Target, ribosomal subunit interface protein: MEIKTTGFDVLNEQDRKDFEKLSNEYSEKLLRKLKNISSLAIHLKDYSKEGKRSKYSIHARVLAPTKRDFKAEAFDWDFKRTLHKVFKKLENEIEHEFHASDEHKR

Starting antibody Fv, heavy (HC) and light (LC) variable domains: VH: QVQLQESGPGLVKPSQTLSLSCTVSGGSISDDDYYWSWIRQYPGKGLEWIGYIDVFELTNYNPSLKSRITISQHTSENQFSLKLNSVTVADTAVYYCARADTRGILGPTIDIWGQGTMVTVSS VL: QSVLTQPPSASGSPGQSVTISCTGTSSDVEYFNGVSWYQHHPGKAPKLIISEDSKRPSGVPDRFSGSKSGNTASLTVSGLQAEDEAEYYCSSLIGPYTHVFGGGTKLTVL

The site combines a target helix bearing Lys80, Arg81, His84, Lys85 and Lys88, a stretch from Asp76 through Trp77 to Asp78, and a basic loop from Lys49 to Lys55. At the start, CDR-H1 and CDR-H2 face the helix, while CDR-H3 and the light chain reach Trp77 and Arg53.

Binder residues always carry HC or LC, and unprefixed residues are the target's. Numbering is sequential along each chain, without an antibody scheme. All structures and outcomes here are model predictions, not experimental results.

## Step 1: HC L58I, HC L106A, LC Y97R

HC Leu58 lies against Lys80, Arg81 and His84, the HC Leu106 backbone hydrogen-bonds to Arg53, and LC Tyr97 grazes Asp78. Is the variant a weaker or stronger partner than the starting design, our first baseline?

Stronger, the prediction says, so it becomes the baseline. HC Ile58 keeps Lys80 and Arg81, HC Ala106 trades its bond for a brush with Trp77, and LC Arg97 grazes Asp78. HC Tyr35 now meets Arg81. A positive charge near Asp78 may help, but no mutation is isolated.

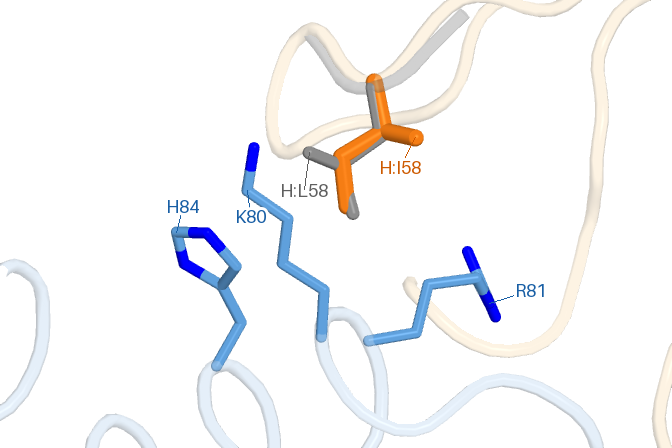
HC L58I near Lys80, Arg81 and His84, with the old side chain gray, the new one orange and target residues blue. Throughout, dashed lines are the polar contacts of just the one model drawn; the description keeps to bonds found in a majority of the models.

## Step 2: HC I105E, HC G107W, HC P108I

HC Ile105 and HC Gly107 skim Trp77, while HC Pro108 rests on it. Does this variant outperform the baseline?

No, it is predicted to underperform. The replacements touch Trp77 much as before. The HC Gly104 backbone bond moves from Trp77 to Lys55, and other backbone bonds to Lys55 and Lys85 appear. These contacts do not explain the decline.

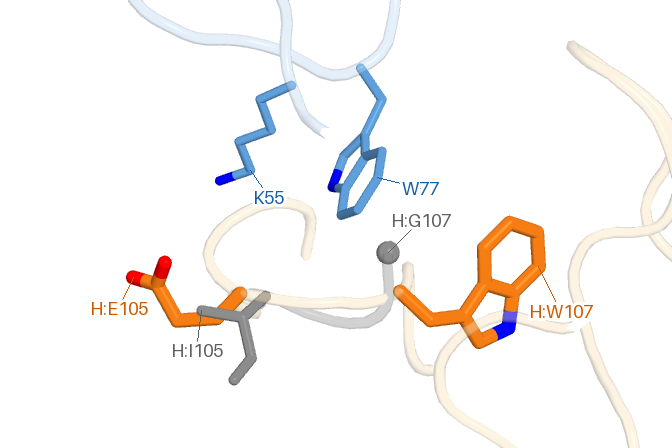
HC I105E and HC G107W with Lys55 and Trp77.

## Step 3: HC I105S, HC G107S

HC Ile105 and HC Gly107, both at the edge of Trp77, become serines. Does binding match, exceed or fall short of the baseline's?

Predicted binding falls short. Neither serine holds a contact, and HC Gly104 loses its bond to Trp77. Small polar side chains probably offer the aromatic ring little.

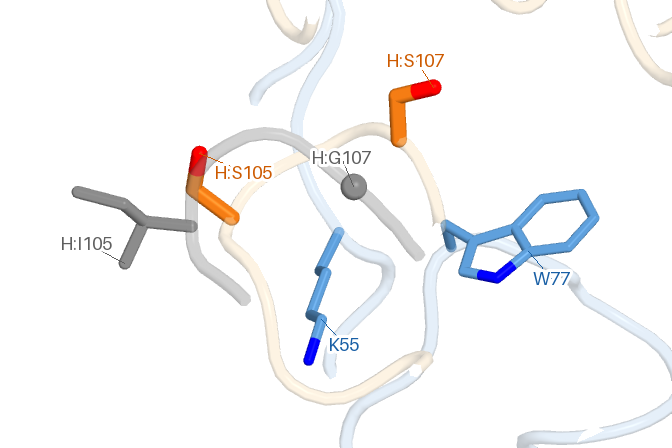
HC I105S and HC G107S with Lys55 and Trp77.

## Step 4: HC D32Y, HC I58Q

HC Asp32 leans on Lys85 and bonds to Arg81 through its backbone; HC Ile58 contacts Lys80 and Arg81. Do these mutations tighten or loosen the modelled complex?

They loosen it in the model. HC Tyr32 keeps the backbone bond but moves to Lys88. HC Gln58 hydrogen-bonds to Lys80, yet both it and HC Tyr35 lose their packing against Arg81. Removing an acid beside this basic helix, or uncovering Arg81, could be the cost.

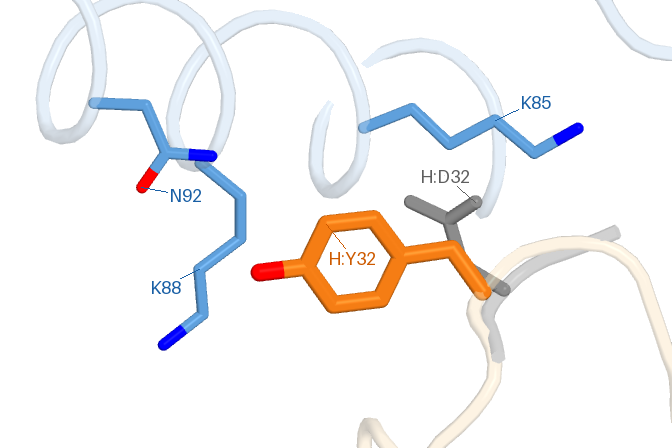
HC D32Y with Lys85, Lys88 and Asn92.

## Step 5: HC I105E, HC G107W, LC G95N

HC Ile105 and HC Gly107 lightly touch Trp77, and LC Gly95 has no lasting contact. Is the variant predicted to be the better binder?

No, it is predicted to be comparable, and the baseline stays. HC Trp107 settles against Arg53 and Trp77, HC Glu105 skims Trp77, and LC Asn95 stays clear. The added packing may offset a penalty from the glutamate.

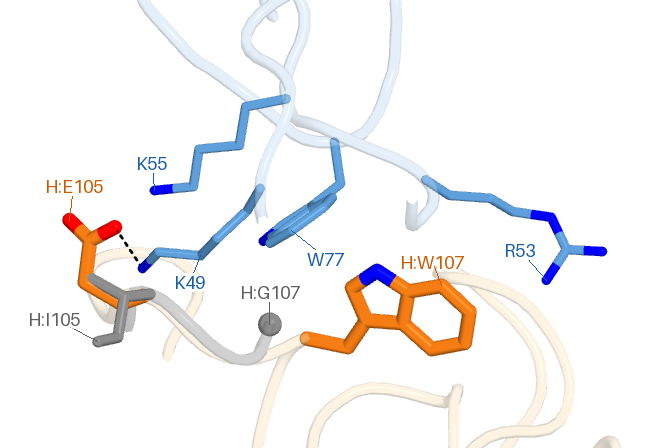
HC G107W and HC I105E with Lys49, Arg53, Lys55 and Trp77.

## Step 6: HC I105E, HC G107W, LC L93W

The same pair bordering Trp77 changes along with LC Leu93, which makes no stable contact. Is this a weaker or stronger partner?

Apparently neither, as computed, so it is not kept. HC Trp107 again meets Arg53 and Trp77, HC Glu105 remains peripheral, and LC Trp93 does not engage the target. The same trade-off may apply.

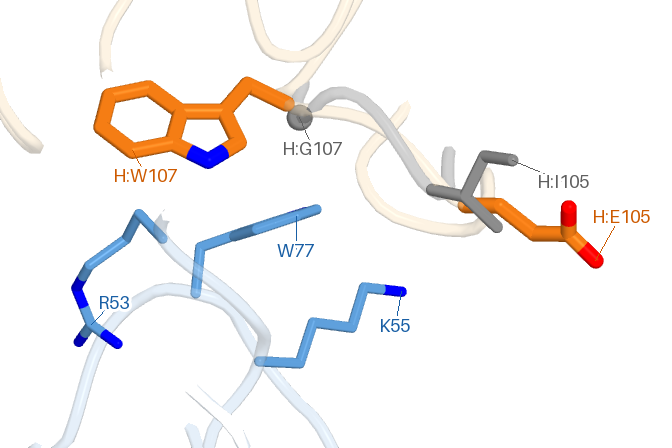
HC G107W and HC I105E with Arg53, Lys55 and Trp77.

## Step 7: HC D32E, HC Y35D, LC N33H

HC Asp32 engages Arg81 and Lys85, HC Tyr35 lies against Arg81, and LC Asn33 grazes Arg53. Is it fair to say the variant outperforms the baseline?

No, its predicted binding is far poorer. HC Glu32 only brushes Lys85 and Lys88, and HC Asp35 hardly reaches Arg81, although LC His33 packs against Arg53. Extra negative charge seems a poor substitute for a close fit around Arg81.

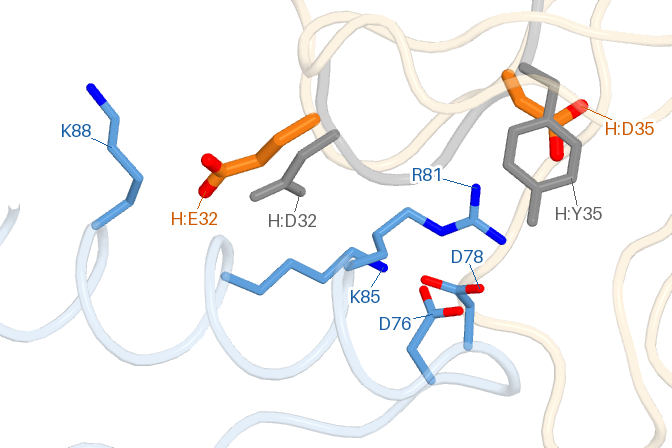
HC D32E and HC Y35D with Asp76, Asp78, Arg81, Lys85 and Lys88.

## Step 8: HC P108I, LC L93W

HC Pro108 sits on Trp77, while LC Leu93 has no steady target partner. Does the variant retain, exceed or fall short of baseline binding?

It exceeds it in the prediction, and both mutations are carried forward. HC Ile108 still covers Trp77, and LC Trp93 makes no lasting contact. The HC Thr102 and HC Arg103 backbones bond to Lys55, and LC Asn33 bonds to the Arg53 backbone, while HC Gly104 loses its bond to Trp77. The pair may help indirectly, by letting the loops resettle.

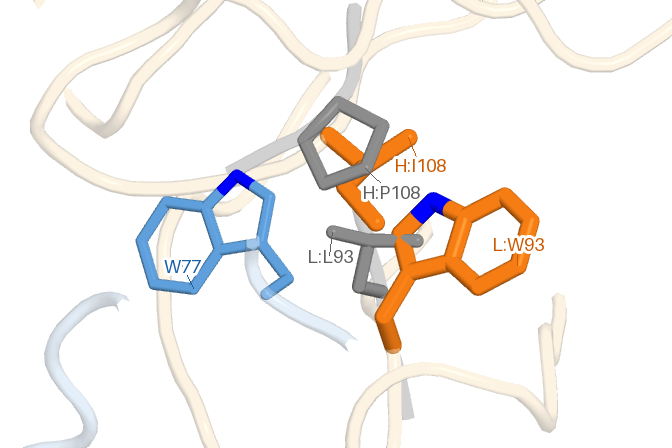
HC P108I and LC L93W with Trp77.

## Step 9: HC D54Y, LC Y31W

HC Asp54 forms a salt bridge with Arg81, and LC Tyr31 rests against Arg53. Do the mutations tighten or loosen the complex?

They greatly loosen the modelled complex. No reliable pose emerges, so new contacts cannot be read. Replacing the salt bridge with a bulky ring is a plausible cause, though LC Trp31 may contribute.

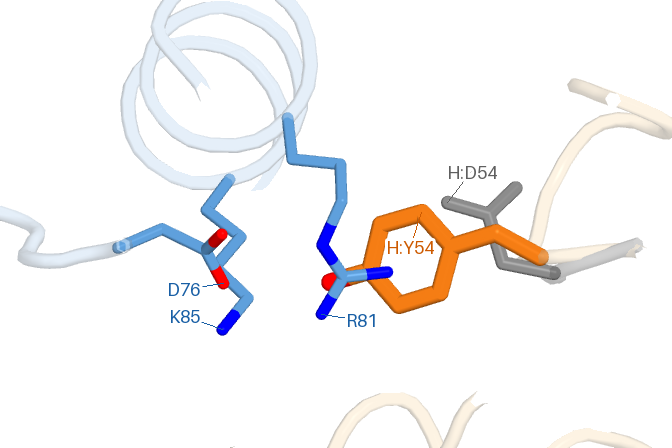
HC D54Y, laid onto the baseline's pose, with Asp76, Arg81 and Lys85.

## Step 10: HC I108S, LC P96S

HC Ile108 covers Trp77, and LC Pro96 just reaches Arg53. Is the serine variant predicted to bind better?

No, it is predicted to be far worse. HC Ser108 loses contact, LC Ser96 only skims Trp77, and the backbone bonds from HC Thr102 and HC Arg103 disappear. Trp77 likely needs a nonpolar neighbour, and losing proline may also slacken CDR-L3.

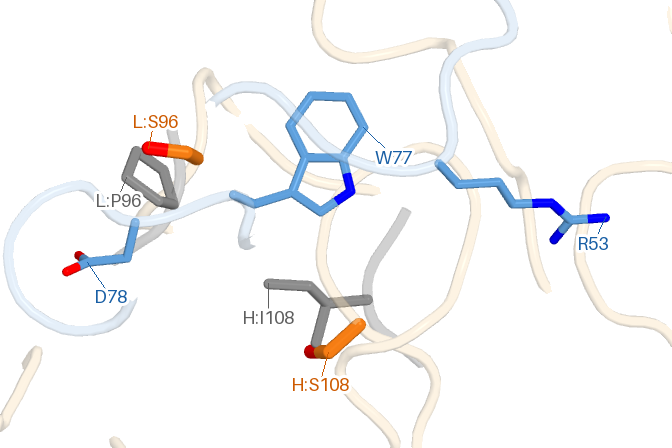
LC P96S and HC I108S with Arg53, Trp77 and Asp78.

## Step 11: HC Y35H, HC G104R, LC R97L

HC Tyr35 contacts Arg81, HC Gly104 grazes Lys55 and Trp77, and LC Arg97 forms a salt bridge with Asp78 in this baseline. Is the variant a weaker or stronger partner?

Much weaker, according to the model. The pose shifts: LC Leu97 lands on Trp77, HC His35 scarcely meets Arg81, and HC Arg104 finds no partner. HC Asp32 also loses its hold on the helix. The missing salt bridge may matter, but the shift obscures individual effects.

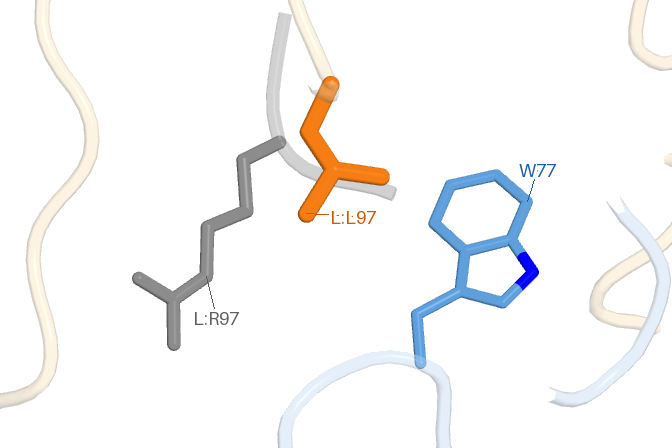
LC R97L with Trp77, the old binder laid onto the new pose.

## Step 12: HC I105E, HC G107W, LC G95N

The step 5 mutations return on the current baseline, where HC Ile105 and HC Gly107 brush Trp77 and LC Gly95 brushes Arg53. Does the variant outperform this baseline?

No, it is predicted to underperform badly. HC Trp107 lies against Arg53 and Trp77, HC Glu105 skims Trp77, and LC Asn95 stays clear. These contacts leave the drop unexplained, but the same mutations can evidently fare differently in a changed background.

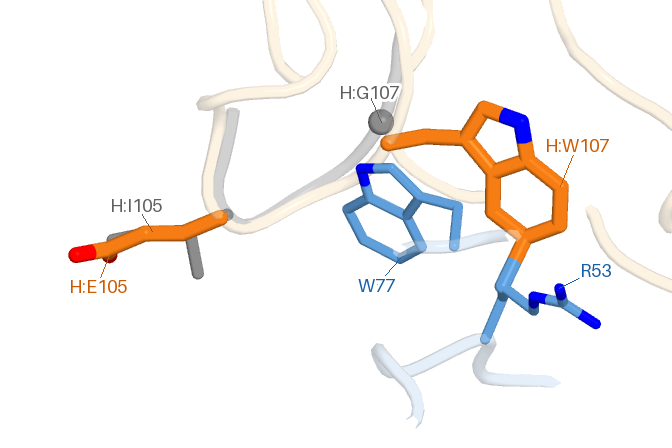
HC G107W and HC I105E with Arg53 and Trp77.

## Step 13: LC Y31L, LC R97I

LC Tyr31 leans on Arg53, and LC Arg97 pairs with Asp78. Does binding hold, rise or fall short?

Computed binding falls short. Neither replacement keeps a contact, and LC Asn33 releases Arg53, although LC Phe32 reaches Gly51. Aliphatic side chains presumably replace neither the charge pair nor a ring's attraction to arginine.

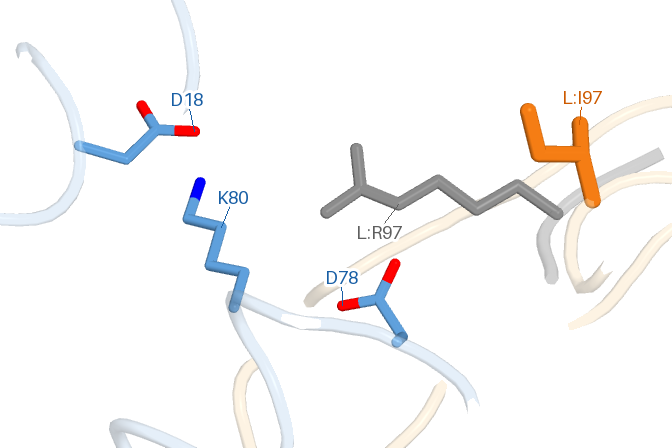
LC R97I with Asp18, Asp78 and Lys80.

## Step 14: HC E57D, HC G107W, LC G95N

HC Glu57 has no stable contact, HC Gly107 grazes Trp77, and LC Gly95 grazes Arg53. Does the modelled complex tighten or loosen?

It tightens in the model, giving a new baseline. HC Trp107 packs against Arg53 and Trp77, and LC Tyr31 gains Gly51, while HC Asp57 and LC Asn95 stay off the target. The broad indole ring is a plausible contributor, though not isolated. Step 12 differs only in carrying HC I105E instead of HC E57D, suggesting that HC Glu105 hurts, HC Asp57 helps, or both.

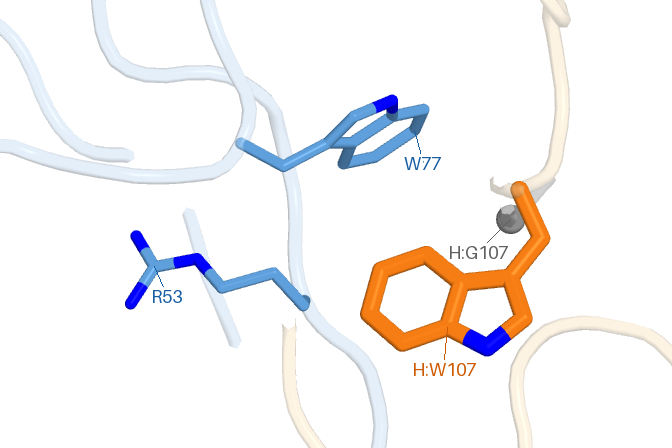
HC G107W with Arg53 and Trp77.

## Step 15: LC E30L, LC R97H

LC Glu30 lightly touches Gly51, and LC Arg97 makes its salt bridge with Asp78. Is this variant predicted to be the better binder?

No, it is predicted to be much worse. LC His97 still hydrogen-bonds to Asp78 and packs against it, but mostly neutral histidine probably cannot match arginine's charge. LC Leu30 makes no steady contact, and the neighbouring LC Tyr31 loses Lys52 and Arg53, which may add to the cost.

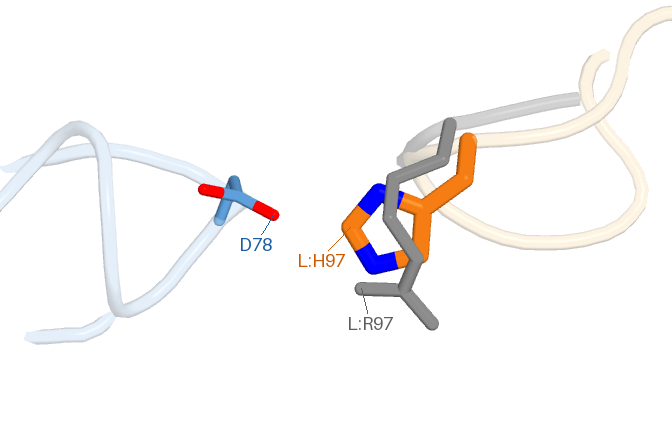
LC R97H with Asp78.

## Step 16: HC G104R, LC F32M, LC N33Y

HC Gly104 skims Lys55 and Trp77, and LC Phe32 bonds to Gly51 backbone to backbone. LC Asn33 nestles against Lys52 and Arg53, bonding to the latter's backbone. Is the variant a weaker or stronger partner?

Far weaker, by prediction. LC Met32 loses contact, LC Tyr33 only brushes Arg53, and HC Arg104 only brushes Trp77. HC Thr102 and HC Ile108 lose their grip on Trp77. The bulkier replacements may disrupt closely fitted loops.

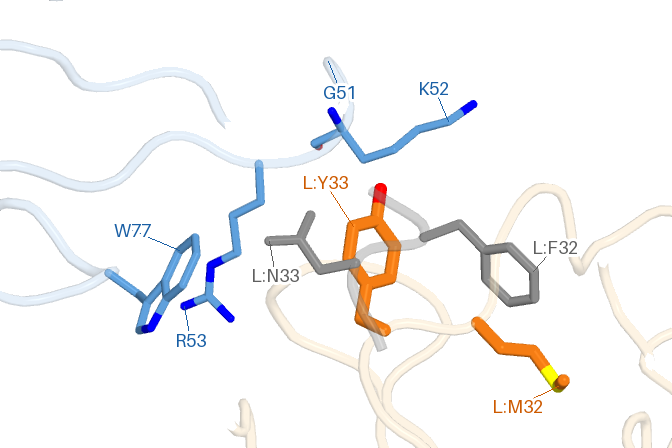
LC N33Y and LC F32M with Gly51, Lys52, Arg53 and Trp77.

## The resulting design

The best design comes from step 14 and is predicted to bind far better than the start, with a confidently modelled interface. It carries E57D, L58I, L106A, G107W and P108I in HC, and L93W, G95N and Y97R in LC.

Final sequence: VH: QVQLQESGPGLVKPSQTLSLSCTVSGGSISDDDYYWSWIRQYPGKGLEWIGYIDVFDITNYNPSLKSRITISQHTSENQFSLKLNSVTVADTAVYYCARADTRGIAWITIDIWGQGTMVTVSS VL: QSVLTQPPSASGSPGQSVTISCTGTSSDVEYFNGVSWYQHHPGKAPKLIISEDSKRPSGVPDRFSGSKSGNTASLTVSGLQAEDEAEYYCSSWINPRTHVFGGGTKLTVL

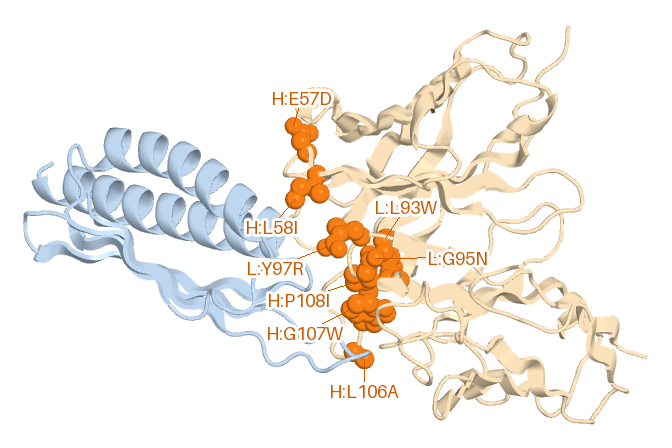
The final complex, with the target pale blue, the binder pale orange and side chains that differ from the start as orange spheres.

## What the target wants

At the helix, the predictions favor surrounding Arg81 with a salt bridge from HC Asp54, a backbone bond from HC Asp32, and packing from HC Tyr35 and HC Ile58. Aromatic HC Phe56 covers His84, Lys85 and Lys88.

Around Trp77, they favor nonpolar surfaces from HC Trp107, HC Ile108 and LC Pro96, with positive LC Arg97 pairing with Asp78. Along Gly51 to Arg53, they favor aromatic LC Tyr31, the backbone bond of LC Phe32, and compact, polar LC Asn33.

They disfavor losing either salt bridge, putting serines around Trp77, and introducing HC Arg104 or HC Glu105. Because every step changes several residues, these preferences are inferred from combinations and may depend on the surrounding sequence.